User: This site on bacterial ribosomal protein uL22 mixes arginines and lysines with hydrophobic patches and exposed strand backbone. How can a nanobody satisfy all three?
The target is: MGAQGSGLRASLRRVHLSPQKARLVLNMVRGRQIEDAQQILQHSTKKGARLVLKLLNSAIANARERNVRGSGEIDIDRLWVTGAWADMGRPLKRYMPRAQGRASPIRKRFSHLTLVLSEK
The starting nanobody is: EVQLVESGGGLVQPGGSLRLSCAASGFTSDDYAMAWFRQAPGKEREFVAESIRGVPTEYGASVVGRFTMSRDDSKNTVYLQMNSLRAEDTAVYYCAAEPLIVVDGEDLYWGQGTLVTVSS

Backbone model:
Amino acid sequence: MGAQGSGLRASLRRVHLSPQKARLVLNMVRGRQIEDAQQILQHSTKKGARLVLKLLNSAIANARERNVRGSGEIDIDRLWVTGAWADMGRPLKRYMPRAQGRASPIRKRFSHLTLVLSEK
Amino acid sequence: EVQLVESGGGLVQPGGSLRLSCAASGFTSDDYAMAWFRQAPGKEREFVAESIRGVPTEYGASVVGRFTMSRDDSKNTVYLQMNSLRAEDTAVYYCAAEPLIVVDGEDLYWGQGTLVTVSS
């Protein structure tokens, strides 16, 4: 889908949380206006809330920067978290078969988190 | 704009050493996974090494113990020290960067590559 409307998509990779734990944090903000989402994340004691907050704030800053440059007009006061999900993260080494028989610590339960912000 | 420029490739004898550099520019933060890949003629691109801030460097099985990746954050540059080179290491070596936070952008950036030839 190439629908680009009045929103934006932000992703955070290599999150050191399982997708299941990441979803617990994302569920708290899905469907919220961005100010409400920020408040929820700022006051949460859940692991990963700081990471999701950083992602949310980066998306908001990007929207503000677009407005300053005149390259897009996004009404920040009307932005909502319309999408929030977690996938299993993929390391860069996915381009090749894994080394066989390697006895190493489990390197990752990486998550790939995505937020979609849209105007209501 | 994000740019990755590799340098340091060349012709080297088996058993020799070579140091590759990858200078990164256009990034607005230091939150990137940086990696080296290589592609030999007729083969798929192969993972060589990956560096994430605060995470031990990971190496491909074919190069572990011979190659060392390092990172100079003050120069926004990563290095690949290649020792005990073999004919099988002949390839175009690519630097890659994956931003950890992306807002409506590309997921992965690649350099143009630098050729390493290991030959008598």
């Amino acid at each position: 889908m190439g629908a680009q409307g009045s929103g934006l998509r932000a992703s955070l990779r290599r999150v050191h949380l399982s997708p299941q734990k990441a979803r617990l944090v994302l569920n708290m903000v899905r469907g919220r206006q961005i100010e409400d989402a920020q408040q929820i994340l700022q006051h949460s004691t859940k692991k990963g809330a700081r990471l999701v907050l950083k992602l949310l704030n980066s998306a908001i800053a990007n929207a503000r920067e677009r407005n300053v440059r005149g390259s897009g007009e996004i009404d920040i006061d009307r932005l909502w978290v319309t999408g929030a999900w977690a996938d299993m993260g993929r390391p860069l080494k996915r381009y090749m078969p894994r080394a066989q028989g390697r006895a190493s610590p489990i390197r990752k339960r990486f998550s790939h988190l995505t937020l979609v912000l849209s105007e209501k | 704009e994000v740019q990755l420029v590799e340098s340091g490739g060349g012709l080297v004898q088996p058993g020799g050493s070579l140091r590759l550099s990858c200078a990164a520019s256009g990034f607005t933060s230091d939150d990137y996974a940086m990696a080296w890949f290589r592609q030999a003629p007729g083969k798929e691109r192969e993972f060589v090494a990956e560096s994430i801030r605060g995470v031990p460097t990971e190496y491909g099985a074919s190069v572990v113990g011979r190659f060392t990746m390092s990172r100079d954050d003050s120069k926004n540059t990563v290095y690949l020290q290649m020792n005990s080179l073999r004919a099988e290491d002949t390839a175009v070596y690519y630097c890659a960067a994956e931003p950890l936070i992306v807002v409506d952008g590309e997921d992965l950036y690649w350099g143009q590559g630098t050729l390493v030839t290991v030959s008598s």

Reply: Mutations let us compare its options. All structures and effects here are computed predictions, assessed at the interface rather than measured. Numbering is sequential along each chain, with no antibody scheme. Mutated residues are the binder's, and the contacts listed for them are the target's. Each mutant is built on and compared with the running best.

User: In CDR3, L100 touches R14 and pairs with R13's backbone; V102 touches R13 and pairs with S11's backbone. Sort L100Q with V102D: stronger, weaker or no change?

Reply: No change is predicted, so the start stays. Both pairings persist and D102 forms a salt bridge with R13, perhaps offset by the bridges lost from binder D31 to target K54 and binder E50 to target R14.

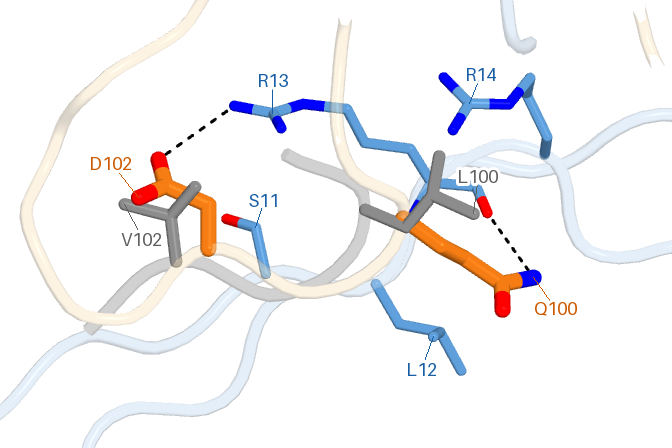
L100Q and V102D beside target S11 to R14, with old side chains gray, new ones orange and target residues blue. Only one of the repeated predictions is pictured each time, with dashes for its possible hydrogen bonds; the description keeps to bonds found in a majority of the models.

User: CDR3's E98 forms salt bridges with R13 and R14, and L108 rests on L92 and Y95. Does E98F with L108I leave binding unchanged?

Reply: No, predicted binding drops sharply, and no reliable pose emerges. Removing the acid between the arginines is a plausible cause, though L108I may contribute.

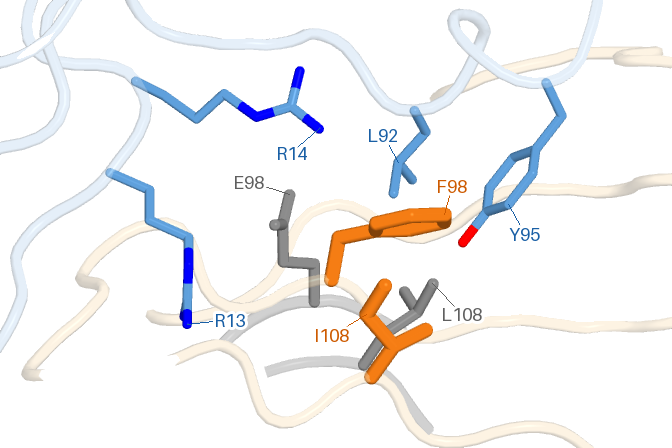
E98F and L108I overlaid on the earlier pose, near target R13, R14, L92 and Y95.

User: CDR3's V103 nestles among L8, A10, A59 and N62, while D107 forms a salt bridge with R13. With V103L and D107Q, would binding suffer?

Reply: Yes, it is predicted to suffer, and the pose is uncertain. Leucine may crowd valine's niche, but a charge disappears too.

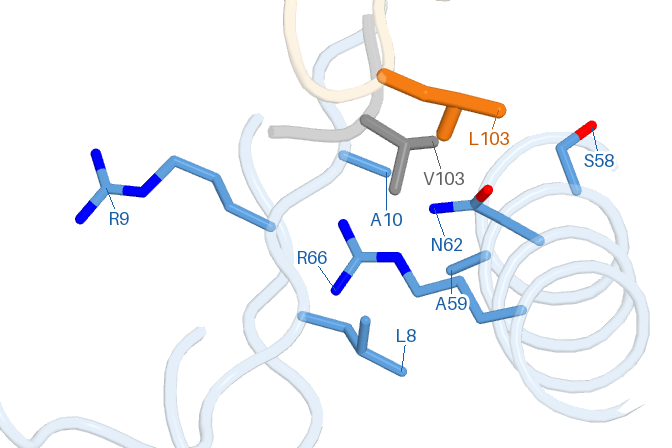
V103L among target L8, A10, A59 and N62.

User: Beside D107's bridge, CDR3's P99 makes a backbone hydrogen bond to R13. What would you expect from P99A with D107G?

Reply: Expect stronger binding; this becomes the running best. Both new residues only graze R13, so contacts don't explain the gain, though the loop may sit more comfortably. That salt bridge appears dispensable.

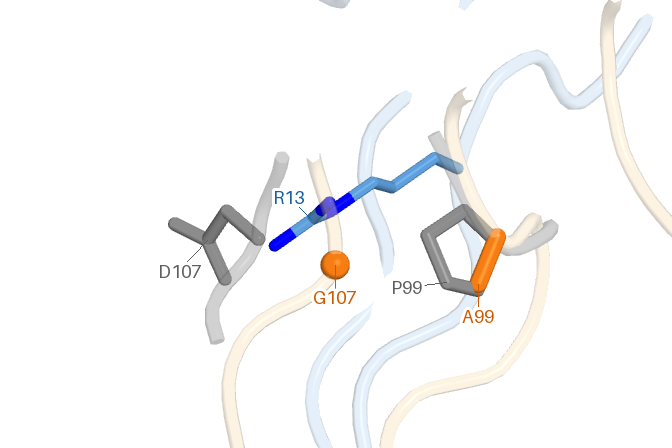
P99A and D107G near target R13.

User: CDR3's I101 lies against L12, K54 and S58, and V102 pairs with S11. Does I101T with V102Q improve or worsen binding?

Reply: It greatly worsens predicted binding. Q102 adds a hydrogen bond to R13, but T101 hardly reaches its neighbors, and binder V103 loses target L8 and A10. Smaller, polar threonine probably leaves the hydrophobic patch underfilled.

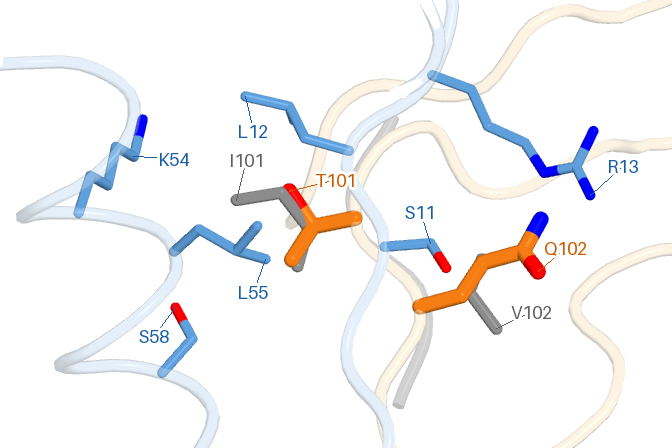
I101T and V102Q near target S11, L12, R13, K54 and S58.

User: CDR2's E58 forms a salt bridge with K93, and L100 touches R14. Do E58G and L100Y make the association less stable?

Reply: No, it is modelled as more stable, giving a new running best. The pose shifts: G58 skims R94 to M96, Y100 keeps leucine's contacts, and binder F47 and I52 gain target R94 and F110, respectively. Glycine may permit the shift, while an aromatic ring can suit arginine; neither mutation is isolated.

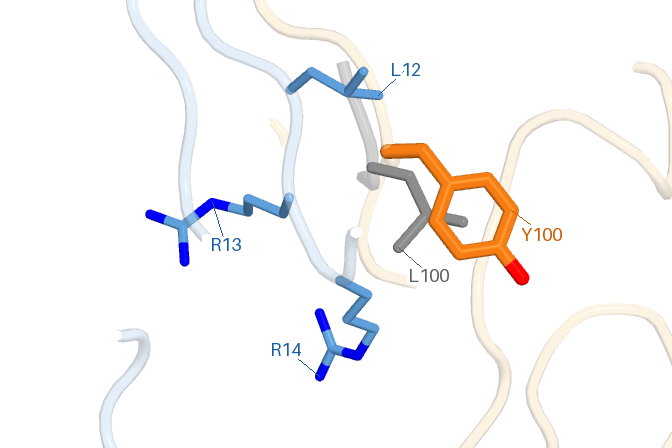
L100Y beside target L12, R13 and R14.

User: CDR1's D31 grazes K54, Y100 touches R14, and I101 contacts L12, K54, L55 and S58. CDR3's D104 pairs with R9's backbone and forms a salt bridge with R66. Which bin fits D31N, Y100I, I101R and D104R together: stronger, weaker or unchanged?

Reply: Much weaker, by prediction, with no dependable pose. The added arginines would face target K54 and R66, so repulsion is a likely contributor.

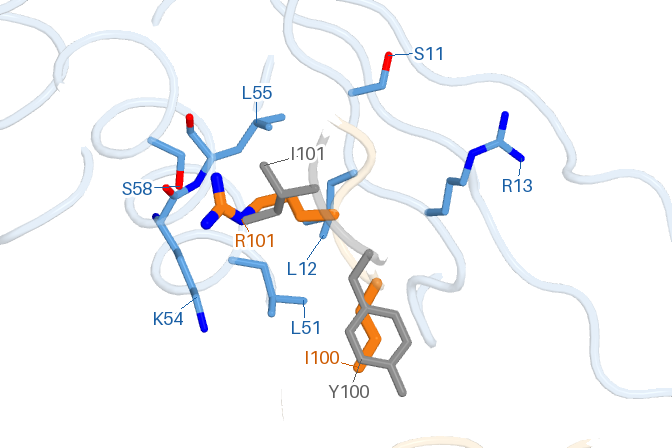
I101R and Y100I overlaid on the earlier pose, near target L12, R13, K54 and L55.

User: CDR2's I52 touches R14 and F110, V102 pairs with S11, and V55 and G107 lack steady contacts. Do I52V, V55H, V102S and G107S leave binding unchanged?

Reply: No, predicted binding rises, and this becomes the running best. V52 keeps isoleucine's contacts, H55 reaches H16 and F110, and both serines hydrogen-bond to R13. Small hydroxyl groups plausibly satisfy that arginine without crowding it, though credit belongs to the set.

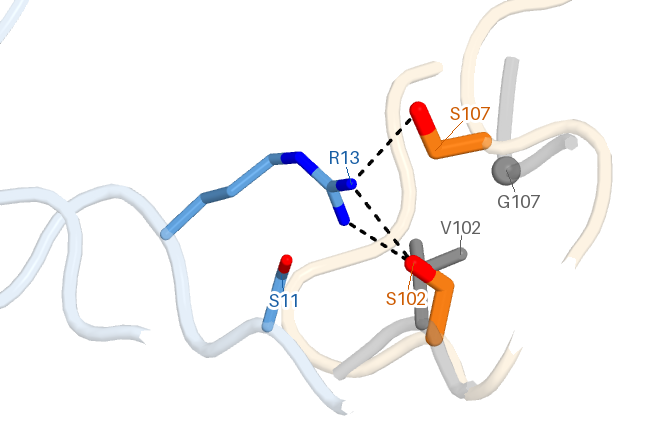
V102S and G107S beside target S11 and R13.

User: Y100 lies against R14, and S107 hydrogen-bonds to R13. Would binding suffer on reverting them with Y100L and S107G?

Reply: Yes, modelled binding suffers. L100 keeps tyrosine's partners, but the serine's hydrogen bond goes, and binder V52 loses target F110. This suggests that at least one of the replaced side chains helps.

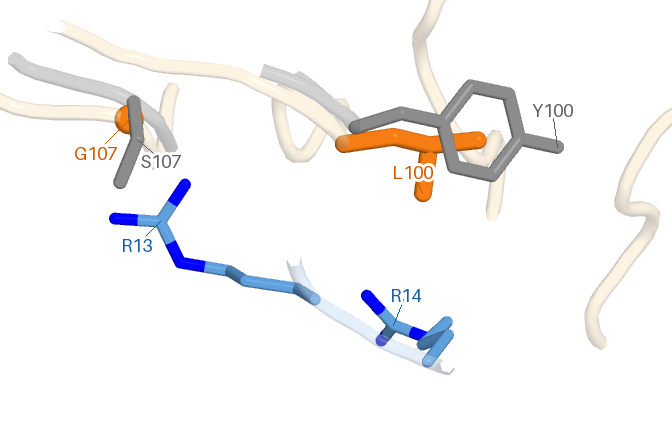
Y100L and S107G beside target R13 and R14.

User: In CDR2, T57 brushes Y95, M96 and I106, while Y59 pairs with Y95's backbone and touches P97. S102 and S107 hydrogen-bond to R13. What should I expect from T57L, Y59F, S102T and S107R?

Reply: Expect weaker binding. F59 and T102 preserve their contacts and L57 stays peripheral, but R107 brings positive charge near R13, a possible penalty. Binder V52 also loses target R14 and F110.

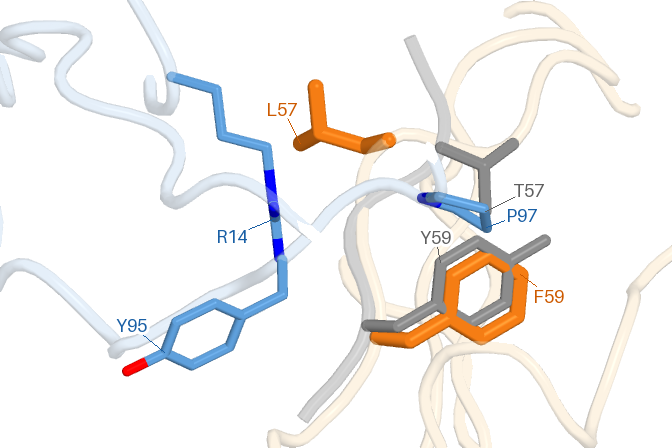
Y59F and T57L near target R14, Y95 and P97.

User: Y59 touches P97, E98 bridges to R13 and R14, and S107 bonds to R13. Do Y59W, E98Y and S107Y improve or worsen binding?

Reply: They worsen it greatly in the prediction. W59 loses P97, and both tyrosines merely lean on R13. Rings probably cannot replace the lost salt bridges and hydrogen bond.

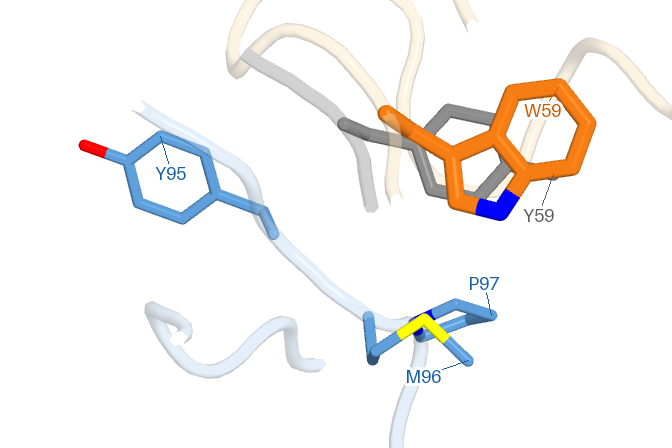
Y59W beside target Y95, M96 and P97.

User: A99 hydrogen-bonds to R13 through its backbone, S107 through its side chain. Do A99Y and S107R destabilize the association?

Reply: Yes, it is computed to be far less stable. Both bonds vanish and the pose shifts, with binder F47 leaving target L92 and R94. The larger side chains may distort the loop's fit.

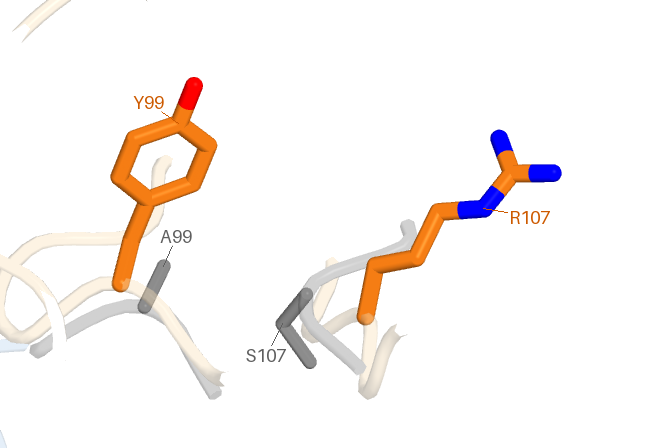
A99Y and S107R, with the old binder overlaid on the new pose and no target residue near enough to draw.

User: D104 engages L8, R9 and R66, while S107 bonds to R13. Sort D104K with S107L: stronger, weaker or no change?

Reply: A far weaker binder is predicted, with no trustworthy pose. Lysine would turn attraction to target R66 into repulsion, and leucine lacks serine's hydroxyl; both could matter.

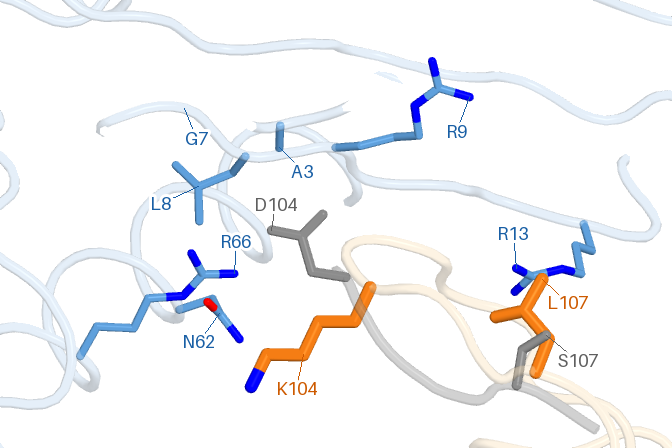
D104K and S107L overlaid on the earlier pose, near target L8, R9, R13 and R66.

User: A99 and S107 bond to R13, and V103 sits among L8, A10, A59 and N62. Do A99L, V103F and S107R leave binding unchanged?

Reply: No, predicted binding falls steeply. F103 additionally reaches S58, but the pose shifts, L99 loses the backbone bond, and R107 approaches the like-charged R13. Bulk and repulsion may outweigh the extra contact.

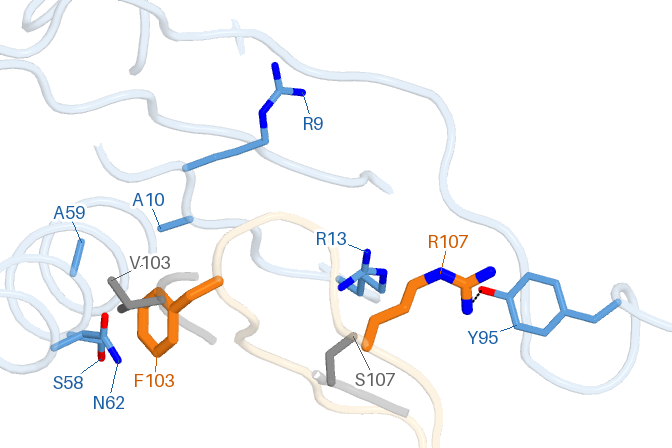
V103F and S107R near target A10, R13, S58, A59 and N62.

User: Y59 meets Y95 and P97, while CDR1's S29 and CDR3's E106 have no steady partners. Would S29I, Y59F and E106Q hurt binding?

Reply: No, predicted binding improves, making this the running best. F59 keeps the same contacts, so its hydroxyl seems unnecessary, and I29 and Q106 gain none. The contacts leave the improvement unexplained.

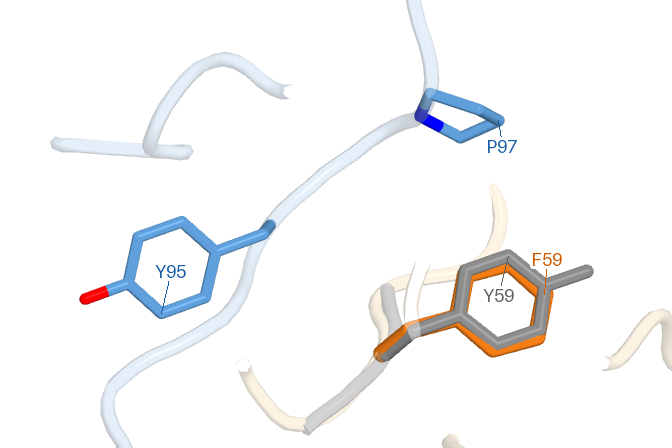
Y59F beside target Y95 and P97.

User: F59 touches P97, Y100 touches R14, and S102 and S107 bond to R13. What would you expect from F59Y, Y100L, S102V and S107D?

Reply: Expect much weaker binding. Y59 and L100 keep their partners and D107 forms a salt bridge with R13, but V102 cannot supply serine's hydrogen bond, and binder V52 loses target F110. The new bridge apparently cannot compensate for the other changes.

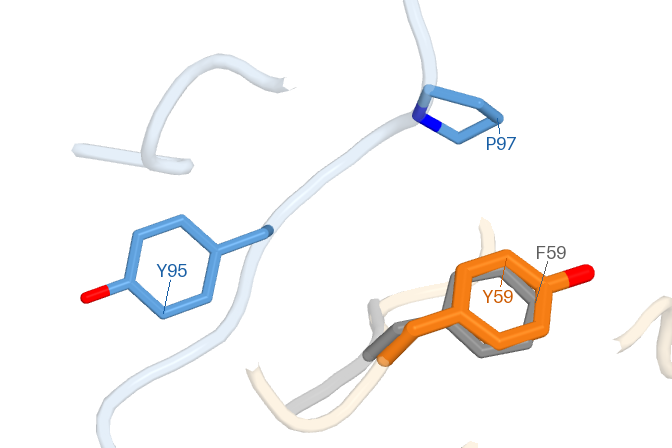
F59Y beside target Y95 and P97.

User: H55 touches H16 and F110, and A99's backbone bonds to R13. Does H55L with A99E improve or worsen binding?

Reply: It worsens predicted binding. L55 trades H16 for K108, while E99 keeps the backbone bond without gaining a salt bridge. Histidine may fit better, or glutamate may be too large.

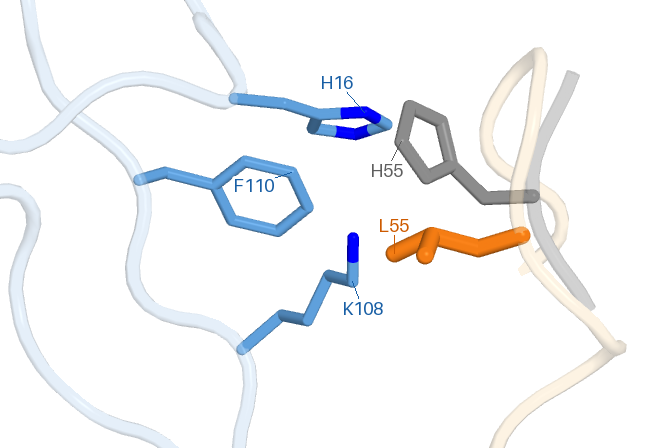
H55L near target H16, K108 and F110.

User: Which design is best overall, and what does this target want?

Reply: The best carries S29I, I52V, V55H, E58G, Y59F, P99A, L100Y, V102S, E106Q and D107S. It has a confidently modelled interface and is predicted to bind far better than the start.
Its sequence is: EVQLVESGGGLVQPGGSLRLSCAASGFTIDDYAMAWFRQAPGKEREFVAESVRGHPTGFGASVVGRFTMSRDDSKNTVYLQMNSLRAEDTAVYYCAAEAYISVDGQSLYWGQGTLVTVSS

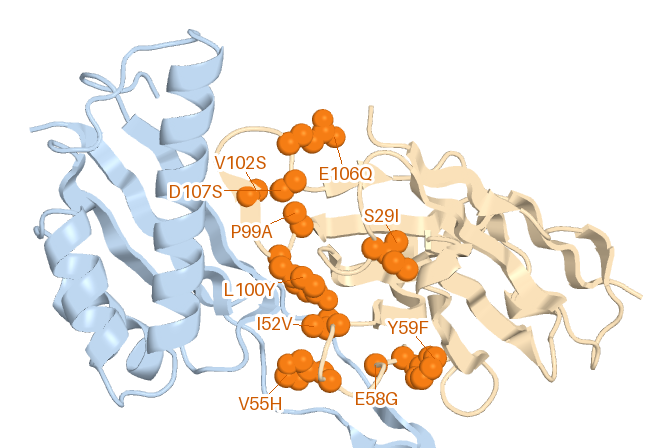
The final complex, with the target pale blue, the binder pale orange and changed side chains as orange spheres.

Because mutations come in groups, individual preferences remain inferences. The predictions favor a CDR3 that pairs its backbone with target R9, S11 and R13. Along it, they favor acidic E98 facing target R13 and R14, acidic D104 facing R66, hydrophobic I101 against L12 and K54, and compact V103 by L8, A10 and A59. Small A99, S102 and S107 suit target R13, and aromatic Y100 suits R14.

In CDR2, they favor V52 and H55 against target F110, glycine at 58, and F59 against target Y95 and P97. They disfavor losing the acids at binder positions 98 and 104, adding bulk at 99 or 103, shrinking 101 to a polar residue, and placing positive charge at 101, 104 or 107.